Fitting a minibinder to the helices of coiled-coil domain-containing protein 134

A helical surface that mixes oily and charged side chains asks two things of a binder: cover the nonpolar parts, and leave the charges either in water or beside a suitable partner. Our target, coiled-coil domain-containing protein 134 from ladybird beetles (Coccinellidae), offers such a surface, with methionines, leucines and phenylalanines among lysines, arginines and glutamates. All structures here are predictions, and every outcome comes from comparing computed models rather than from measurement.

The target sequence is MDYVPFFIVSLIFISTESLDSAKLAEELYKQLFKRQRVEQLEAVKAFKKFSSYEKQYSMVDLMAERVFSSIQENRARIEASPFIPGVSEFPSDDKIREALSSILENTALFSEIIIRYPDISVAALKTNNNWDILLQWSIAFCNQMKYLLDNSTMRLLHLVSQELNHIDRDPNYVNPYKKQKQPPLQEDFKQKTKKKKKKVKKGPRMVTHSEL

The starting design, a 64-residue minibinder, is NRELLRLVLRRLRSLSPSLRKFVRSIMRILEDTDSDDEDSVLVMLLFFMNRFSGKDSFVERERR

Predicted structure:
Amino acid sequence: MDYVPFFIVSLIFISTESLDSAKLAEELYKQLFKRQRVEQLEAVKAFKKFSSYEKQYSMVDLMAERVFSSIQENRARIEASPFIPGVSEFPSDDKIREALSSILENTALFSEIIIRYPDISVAALKTNNNWDILLQWSIAFCNQMKYLLDNSTMRLLHLVSQELNHIDRDPNYVNPYKKQKQPPLQEDFKQKTKKKKKKVKKGPRMVTHSEL
Amino acid sequence: NRELLRLVLRRLRSLSPSLRKFVRSIMRILEDTDSDDEDSVLVMLLFFMNRFSGKDSFVERERR
């Protein structure tokens, strides 16, 4: 009457293999995410090849449409699944793995654009109210999943949250991609009058710095 | 670079209609650009096509 021990051993073995497989896939994903970030940086650096503000704005707007459409679709897949961000182990279902990776990677991609083109990105986010809300959600999602990400990406997301005034800025906050000596004396912190001083798309970010 | 451009155009035919429109919109923005470094822009386009088509998905990268 020893089949119960064999059944229990088989259940333990199956459970142990499942846990090991999830941890292996999780560790592999951490490395693949870091590699994706390198490619993202090279792609975003190419935006400098667009010679004008108007072309750069057109690129950011196209990227926003694509990125937020993907994040929204994949959010729906995560929310329709039993996966709980920050709680569930790395998923075994390929569709959930793709949804997870798409949210993390697209949020990092667009955050890299925002920090390099903050005024343009703010203007683009204003054209679609859902995009700013979805971005706040996706950054929070990345924070819940931070054990899959690297420190430089988490710092990027923190900089972006401060740049967009989604959170209070640290007293020493500086956007590493802005050339700032001091607040422009001619630039004020009140709302823009639509008279565009180069704008604008740059100007709005100076207003958001008024909290400093 | 003509070979990168031919690769971009070939990959474009295999994309979904919405992704094809996305890539064509970027190419239209580029038409007026006097760029000496067209290769970096073409590599950027290939990255976005692979990224948004699923060819550079986690599952596909895991297999490599």

The binder's second helix lies along target M59, L62 and R66. Its third helix faces the target surface around A43, F47 and M63, and its fourth reaches target L32, R97 and E98. Each trial makes one or more replacements in the parent, the best design so far.

The first trial, F48V, scores far below the parent. Binder F48, on the third helix, sits against target A43, F47, M63 and L109, whereas valine only grazes M63. The binder's second helix loses some packing too. The likely problem is reach: a short, branched side chain cannot fill the nonpolar space that a phenyl ring occupies.

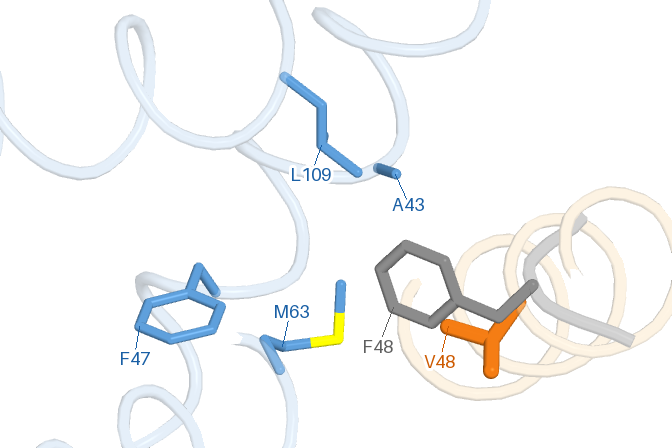
F48V beside target A43, F47, M63 and L109, with the old side chain in gray, the new one in orange and target residues in blue. These views use one predicted model apiece and draw its polar contacts as dashes; only those that persist from model to model count as bonds in the text.

I29R+R51L is computed to be strongly unfavorable. On the second helix, binder I29 nestles among target F50, K55, S58 and M59, while arginine merely brushes S51, perhaps because its charge suits neither the oily residues nor the lysine. On the third helix, R51L trades a salt bridge with target E105 for packing on M63. This trial alone cannot divide the blame.

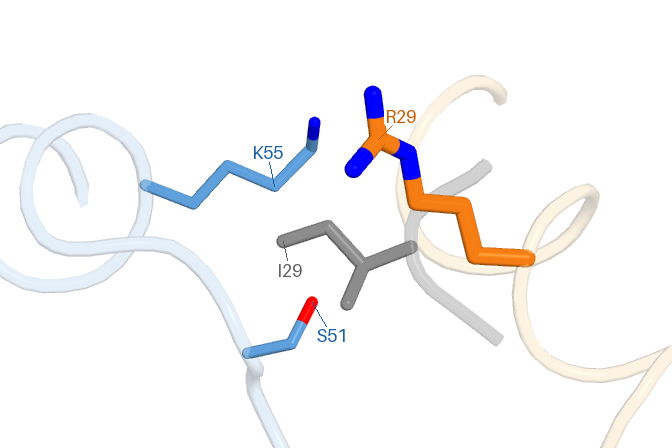
I29R near target S51 and K55, with the old binder laid onto the new pose.

L19F+R61L also scores far below the parent. Binder L19, on the second helix, rests on target R66, and binder R61, on the fourth, pairs with target E105 and hydrogen-bonds to the backbone of L32. Leucine can make neither of those polar interactions. However, the model cannot place this variant reliably, so there are no new contacts to explain the result.

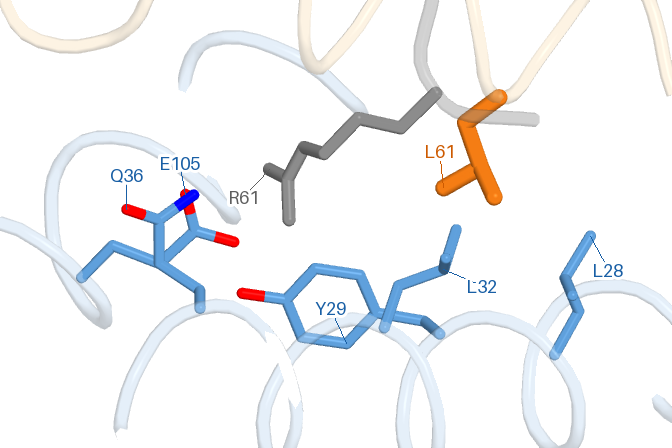
R61L laid onto the earlier design's pose, with target L28, Y29, L32, Q36 and E105.

M44E is computed to be unfavorable by a wide margin. Binder M44 extends from the third helix into a nonpolar patch of target A43, A46, F47, F50 and M59. Glutamate finds no lasting contact, and the binder shifts, gaining polar links to target E65 and S51 while S18 and L19 let go of target R66. Burying a carboxylate in this patch probably costs too much.

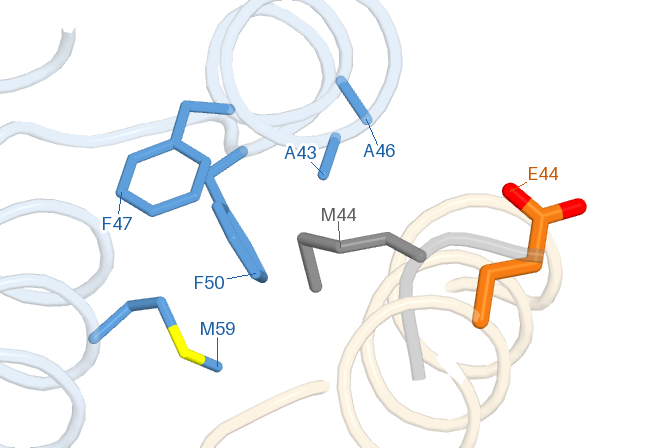
M44E with target A43, A46, F47, F50 and M59.

A milder replacement at the same position, M44L, scores below the parent, though less severely. Leucine keeps target A43, F50 and M59 but misses A46 and F47. Being nonpolar is apparently not enough here, and methionine's longer, flexible chain may follow the shape of the patch better.

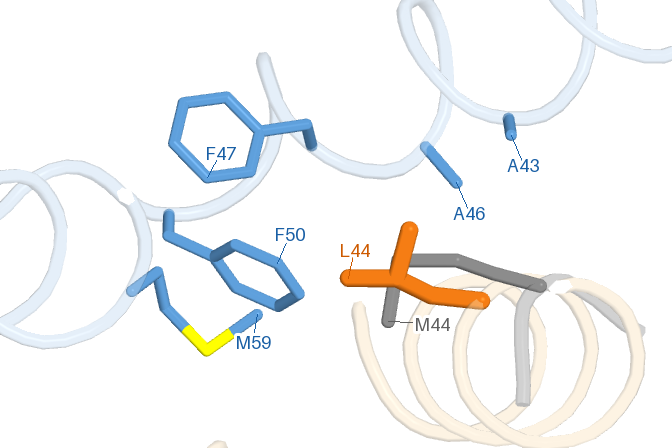
M44L with target A43, A46, F47, F50 and M59.

With F47L+R61K, the design scores far below the parent. The binder's own F47, on the third helix, lies across target Q36, E39, Q40 and A43, and leucine covers only E39 and A43. Lysine at binder position 61 keeps the charge and still touches target L32, but loses the backbone hydrogen bond and the E105 salt bridge. Both replacements look conservative, yet both shed contacts, and either could be responsible.

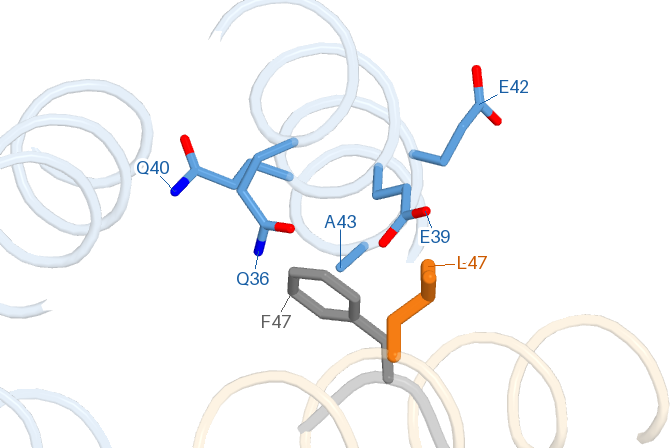
F47L with target Q36, E39, Q40, E42 and A43.

I29F+R51L scores about level with the parent. Phenylalanine meets the same target residues as isoleucine, F50, K55, S58 and M59, while the new leucine only skims target Q36, N106 and L109. Since I29R+R51L carries the same leucine, the comparison isolates binder position 29: in this background, the predictions strongly prefer a nonpolar ring to arginine. It also suggests that the salt bridge from binder R51 is dispensable.

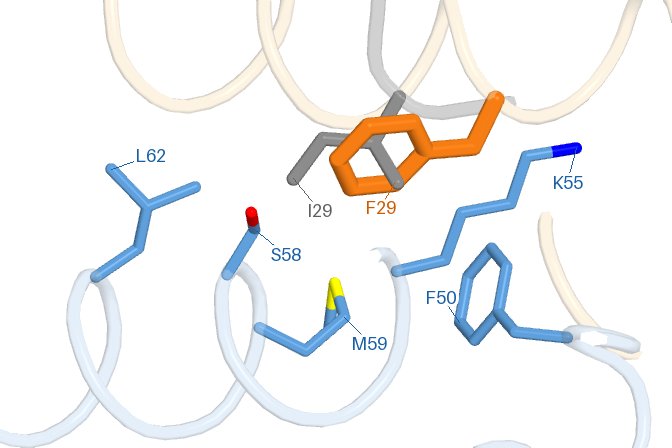
I29F with target F50, K55, S58, M59 and L62.

F22L is computed to be highly unfavorable. From the second helix, binder F22 spans target L62, M63 and R66. Leucine no longer reaches M63, and binder S18 and L19 lose their hold on target R66. The ring plausibly does two jobs, covering the methionine and seating this end of the helix.

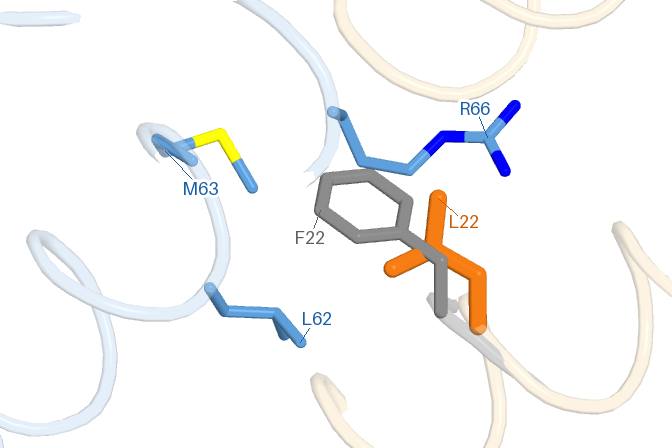
F22L with target L62, M63 and R66.

L19N+F52W scores well below the parent, another large drop. Asparagine swaps packing on target R66 for a hydrogen bond to it, while the bond from binder S18 disappears. At the end of the third helix, binder F52 touches target M63 and R66, but tryptophan keeps only R66. The larger ring may fit poorly, although its effect cannot be separated from the asparagine's.

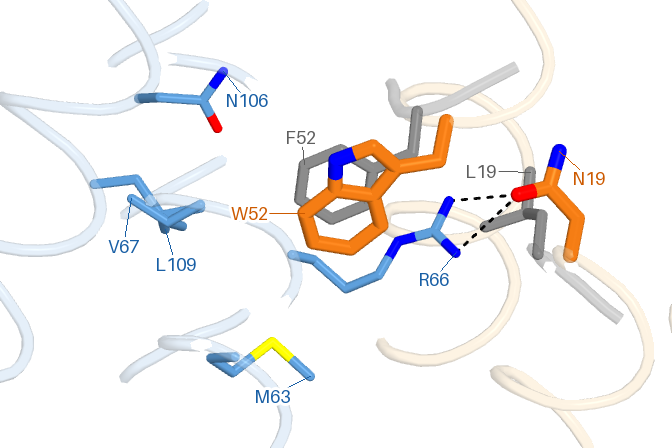
F52W and L19N with target M63, R66, V67, N106 and L109.

I29V is computed to be unfavorable. Valine, one carbon smaller than isoleucine, still meets target K55 and M59 but falls short of F50 and S58. Together with the arginine and phenylalanine variants, this suggests that binder position 29 needs a nonpolar side chain long enough to reach target F50.

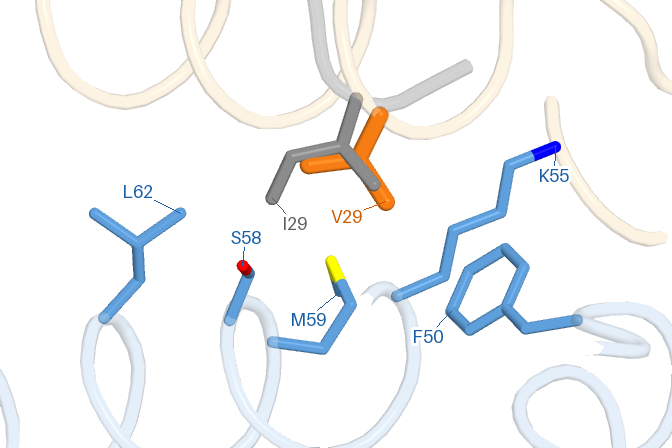
I29V with target F50, K55, S58, M59 and L62.

F47R scores below the parent. The binder's new arginine forms a salt bridge with target E39 but gives up the ring's packing along Q36, E39, Q40 and A43. Polar side chains have nonpolar stems on which a flat ring can rest, and an exposed ion pair, competing with water, is probably worth less than that coverage.

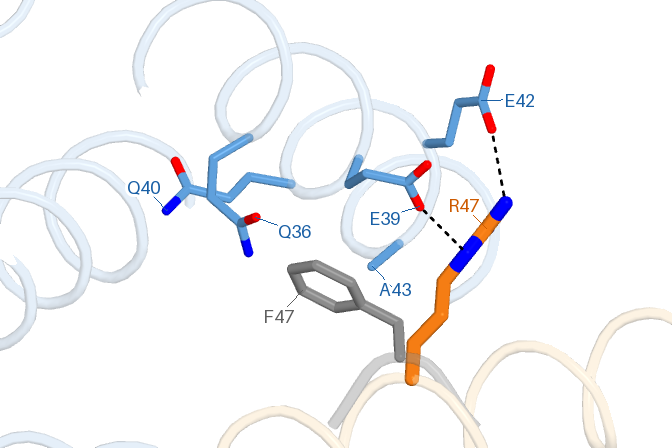
F47R with target Q36, E39, Q40, E42 and A43.

R51H is computed to be favorable. Arginine's salt bridge with target E105 gives way to a hydrogen bond from histidine to target N106. A compact, largely uncharged ring may sit more easily here than a long cation, and E105 still has binder R61 as a partner. Some contacts vanish elsewhere, including a backbone hydrogen bond from binder F58 to target E98, so contacts explain the gain only in part. The R51H design becomes the parent.

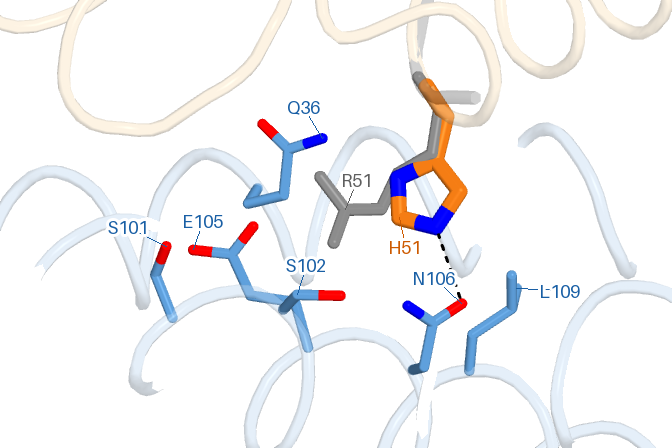
R51H with target Q36, S101, S102, E105, N106 and L109.

F52Q scores far below this new parent. Binder F52, which now packs against target M63, R66 and V67, becomes a glutamine that hydrogen-bonds to target N106 instead. Binder H51 loses its own bond to N106 and turns to target Q36. The new polar contacts seem a poor exchange for covering the methionine and valine. Like tryptophan before it, glutamine loses target M63.

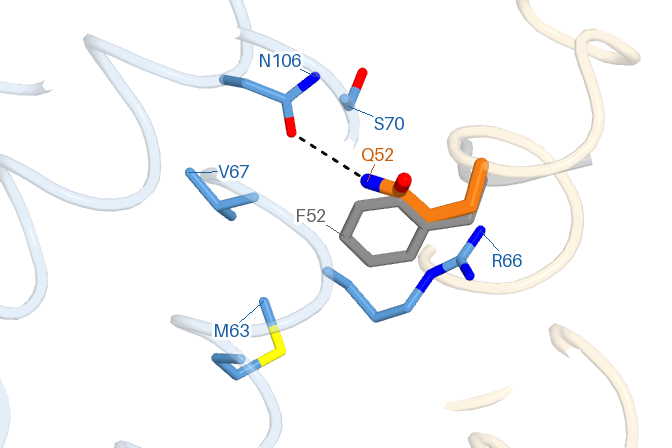
F52Q with target M63, R66, V67, S70 and N106.

E38K+R61Q is computed to be roughly neutral. Binder position 38, on the third helix, has no stable contact with either charge. Glutamine at binder position 61 gives up the target E105 salt bridge and the L32 backbone bond, but packs on L32 and hydrogen-bonds to target R35. Arginine therefore looks replaceable, at least in this pairing. The parent stays.

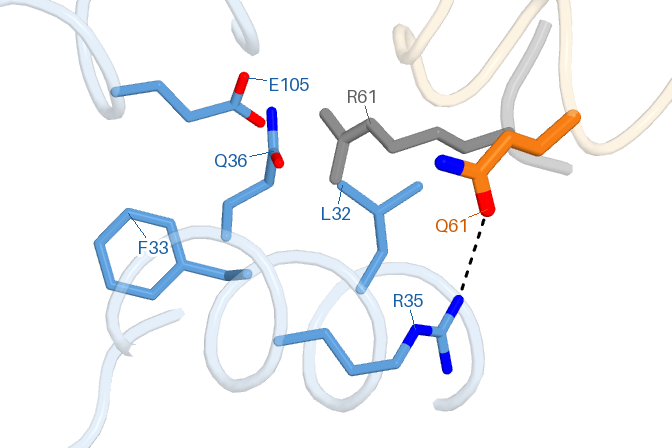
R61Q with target L32, F33, R35, Q36 and E105.

F48A is computed to be very unfavorable. Alanine keeps none of the ring's contacts with target A43, F47, M63 and L109. The neighboring binder F47 picks up L109, as it does with valine at position 48, but without rescuing the design. Both results point to a space that needs a bulky nonpolar occupant.

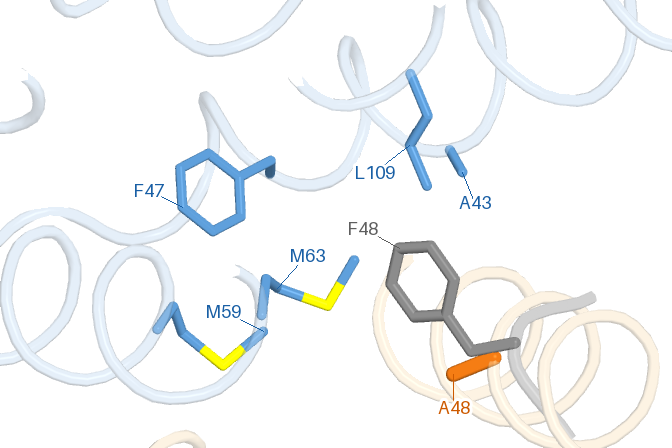
F48A with target A43, F47, M59, M63 and L109.

H51F+S57G scores about the same as the parent. Phenylalanine replaces the hydrogen bond to target N106 with packing on Q36, E105, N106 and L109. In the loop before the fourth helix, glycine retains little of serine's contact with target E98. Binder position 51 may accept a ring with or without a hydrogen bond, though the replacements could also be offsetting each other. Neither is kept.

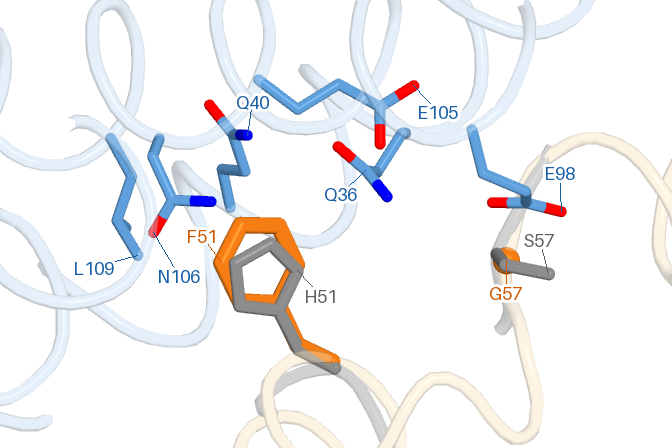
H51F and S57G with target Q36, Q40, E98, E105, N106 and L109.

I29L+F58Y scores above the parent. Leucine keeps the packing on target F50, S58 and M59, and the contact with K55 becomes a backbone hydrogen bond. Nearby, binder I26 now reaches target F50. On the fourth helix, tyrosine stays against target Y29, L32 and R97, exchanging F90 for S101. Both replacements preserve the character of their positions and may refine the fit, but neither can be credited alone. Both are kept.

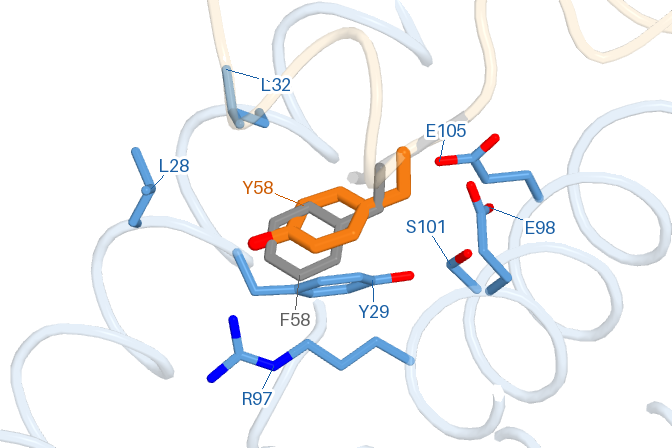
F58Y with target L28, Y29, L32, R97, E98, S101 and E105.

The best design overall is thus I29L+R51H+F58Y, which scores far above the starting design and has a confidently predicted interface.

Its sequence is NRELLRLVLRRLRSLSPSLRKFVRSIMRLLEDTDSDDEDSVLVMLLFFMNHFSGKDSYVERERR

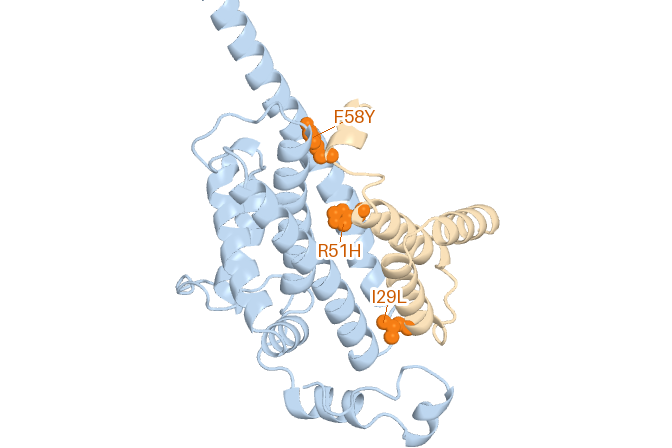
The whole final complex, with the target in pale blue, the binder in pale orange and the side chains that differ from the start as orange spheres.

For this target, the predictions favor thorough coverage of the nonpolar surface around its A43, F47, F50, M59 and M63. The binder supplies this with phenylalanines at positions 22, 48 and 52, all meeting target M63, and a flexible methionine at 44. Binder position 29 suits a nonpolar side chain that reaches target F50, such as leucine, isoleucine or phenylalanine, and position 47 does best with a ring lying along target E39, Q40 and A43.

Toward the edge, the models favor histidine over arginine at binder position 51, beside target N106, and accommodate an aromatic ring at 58, against target Y29, L32 and R97. Position 61 appears able to take either arginine or glutamine. The predictions argue against shrinking the core side chains, putting charges at binder positions 29 or 44, or giving up a well-seated ring for a salt bridge or hydrogen bond.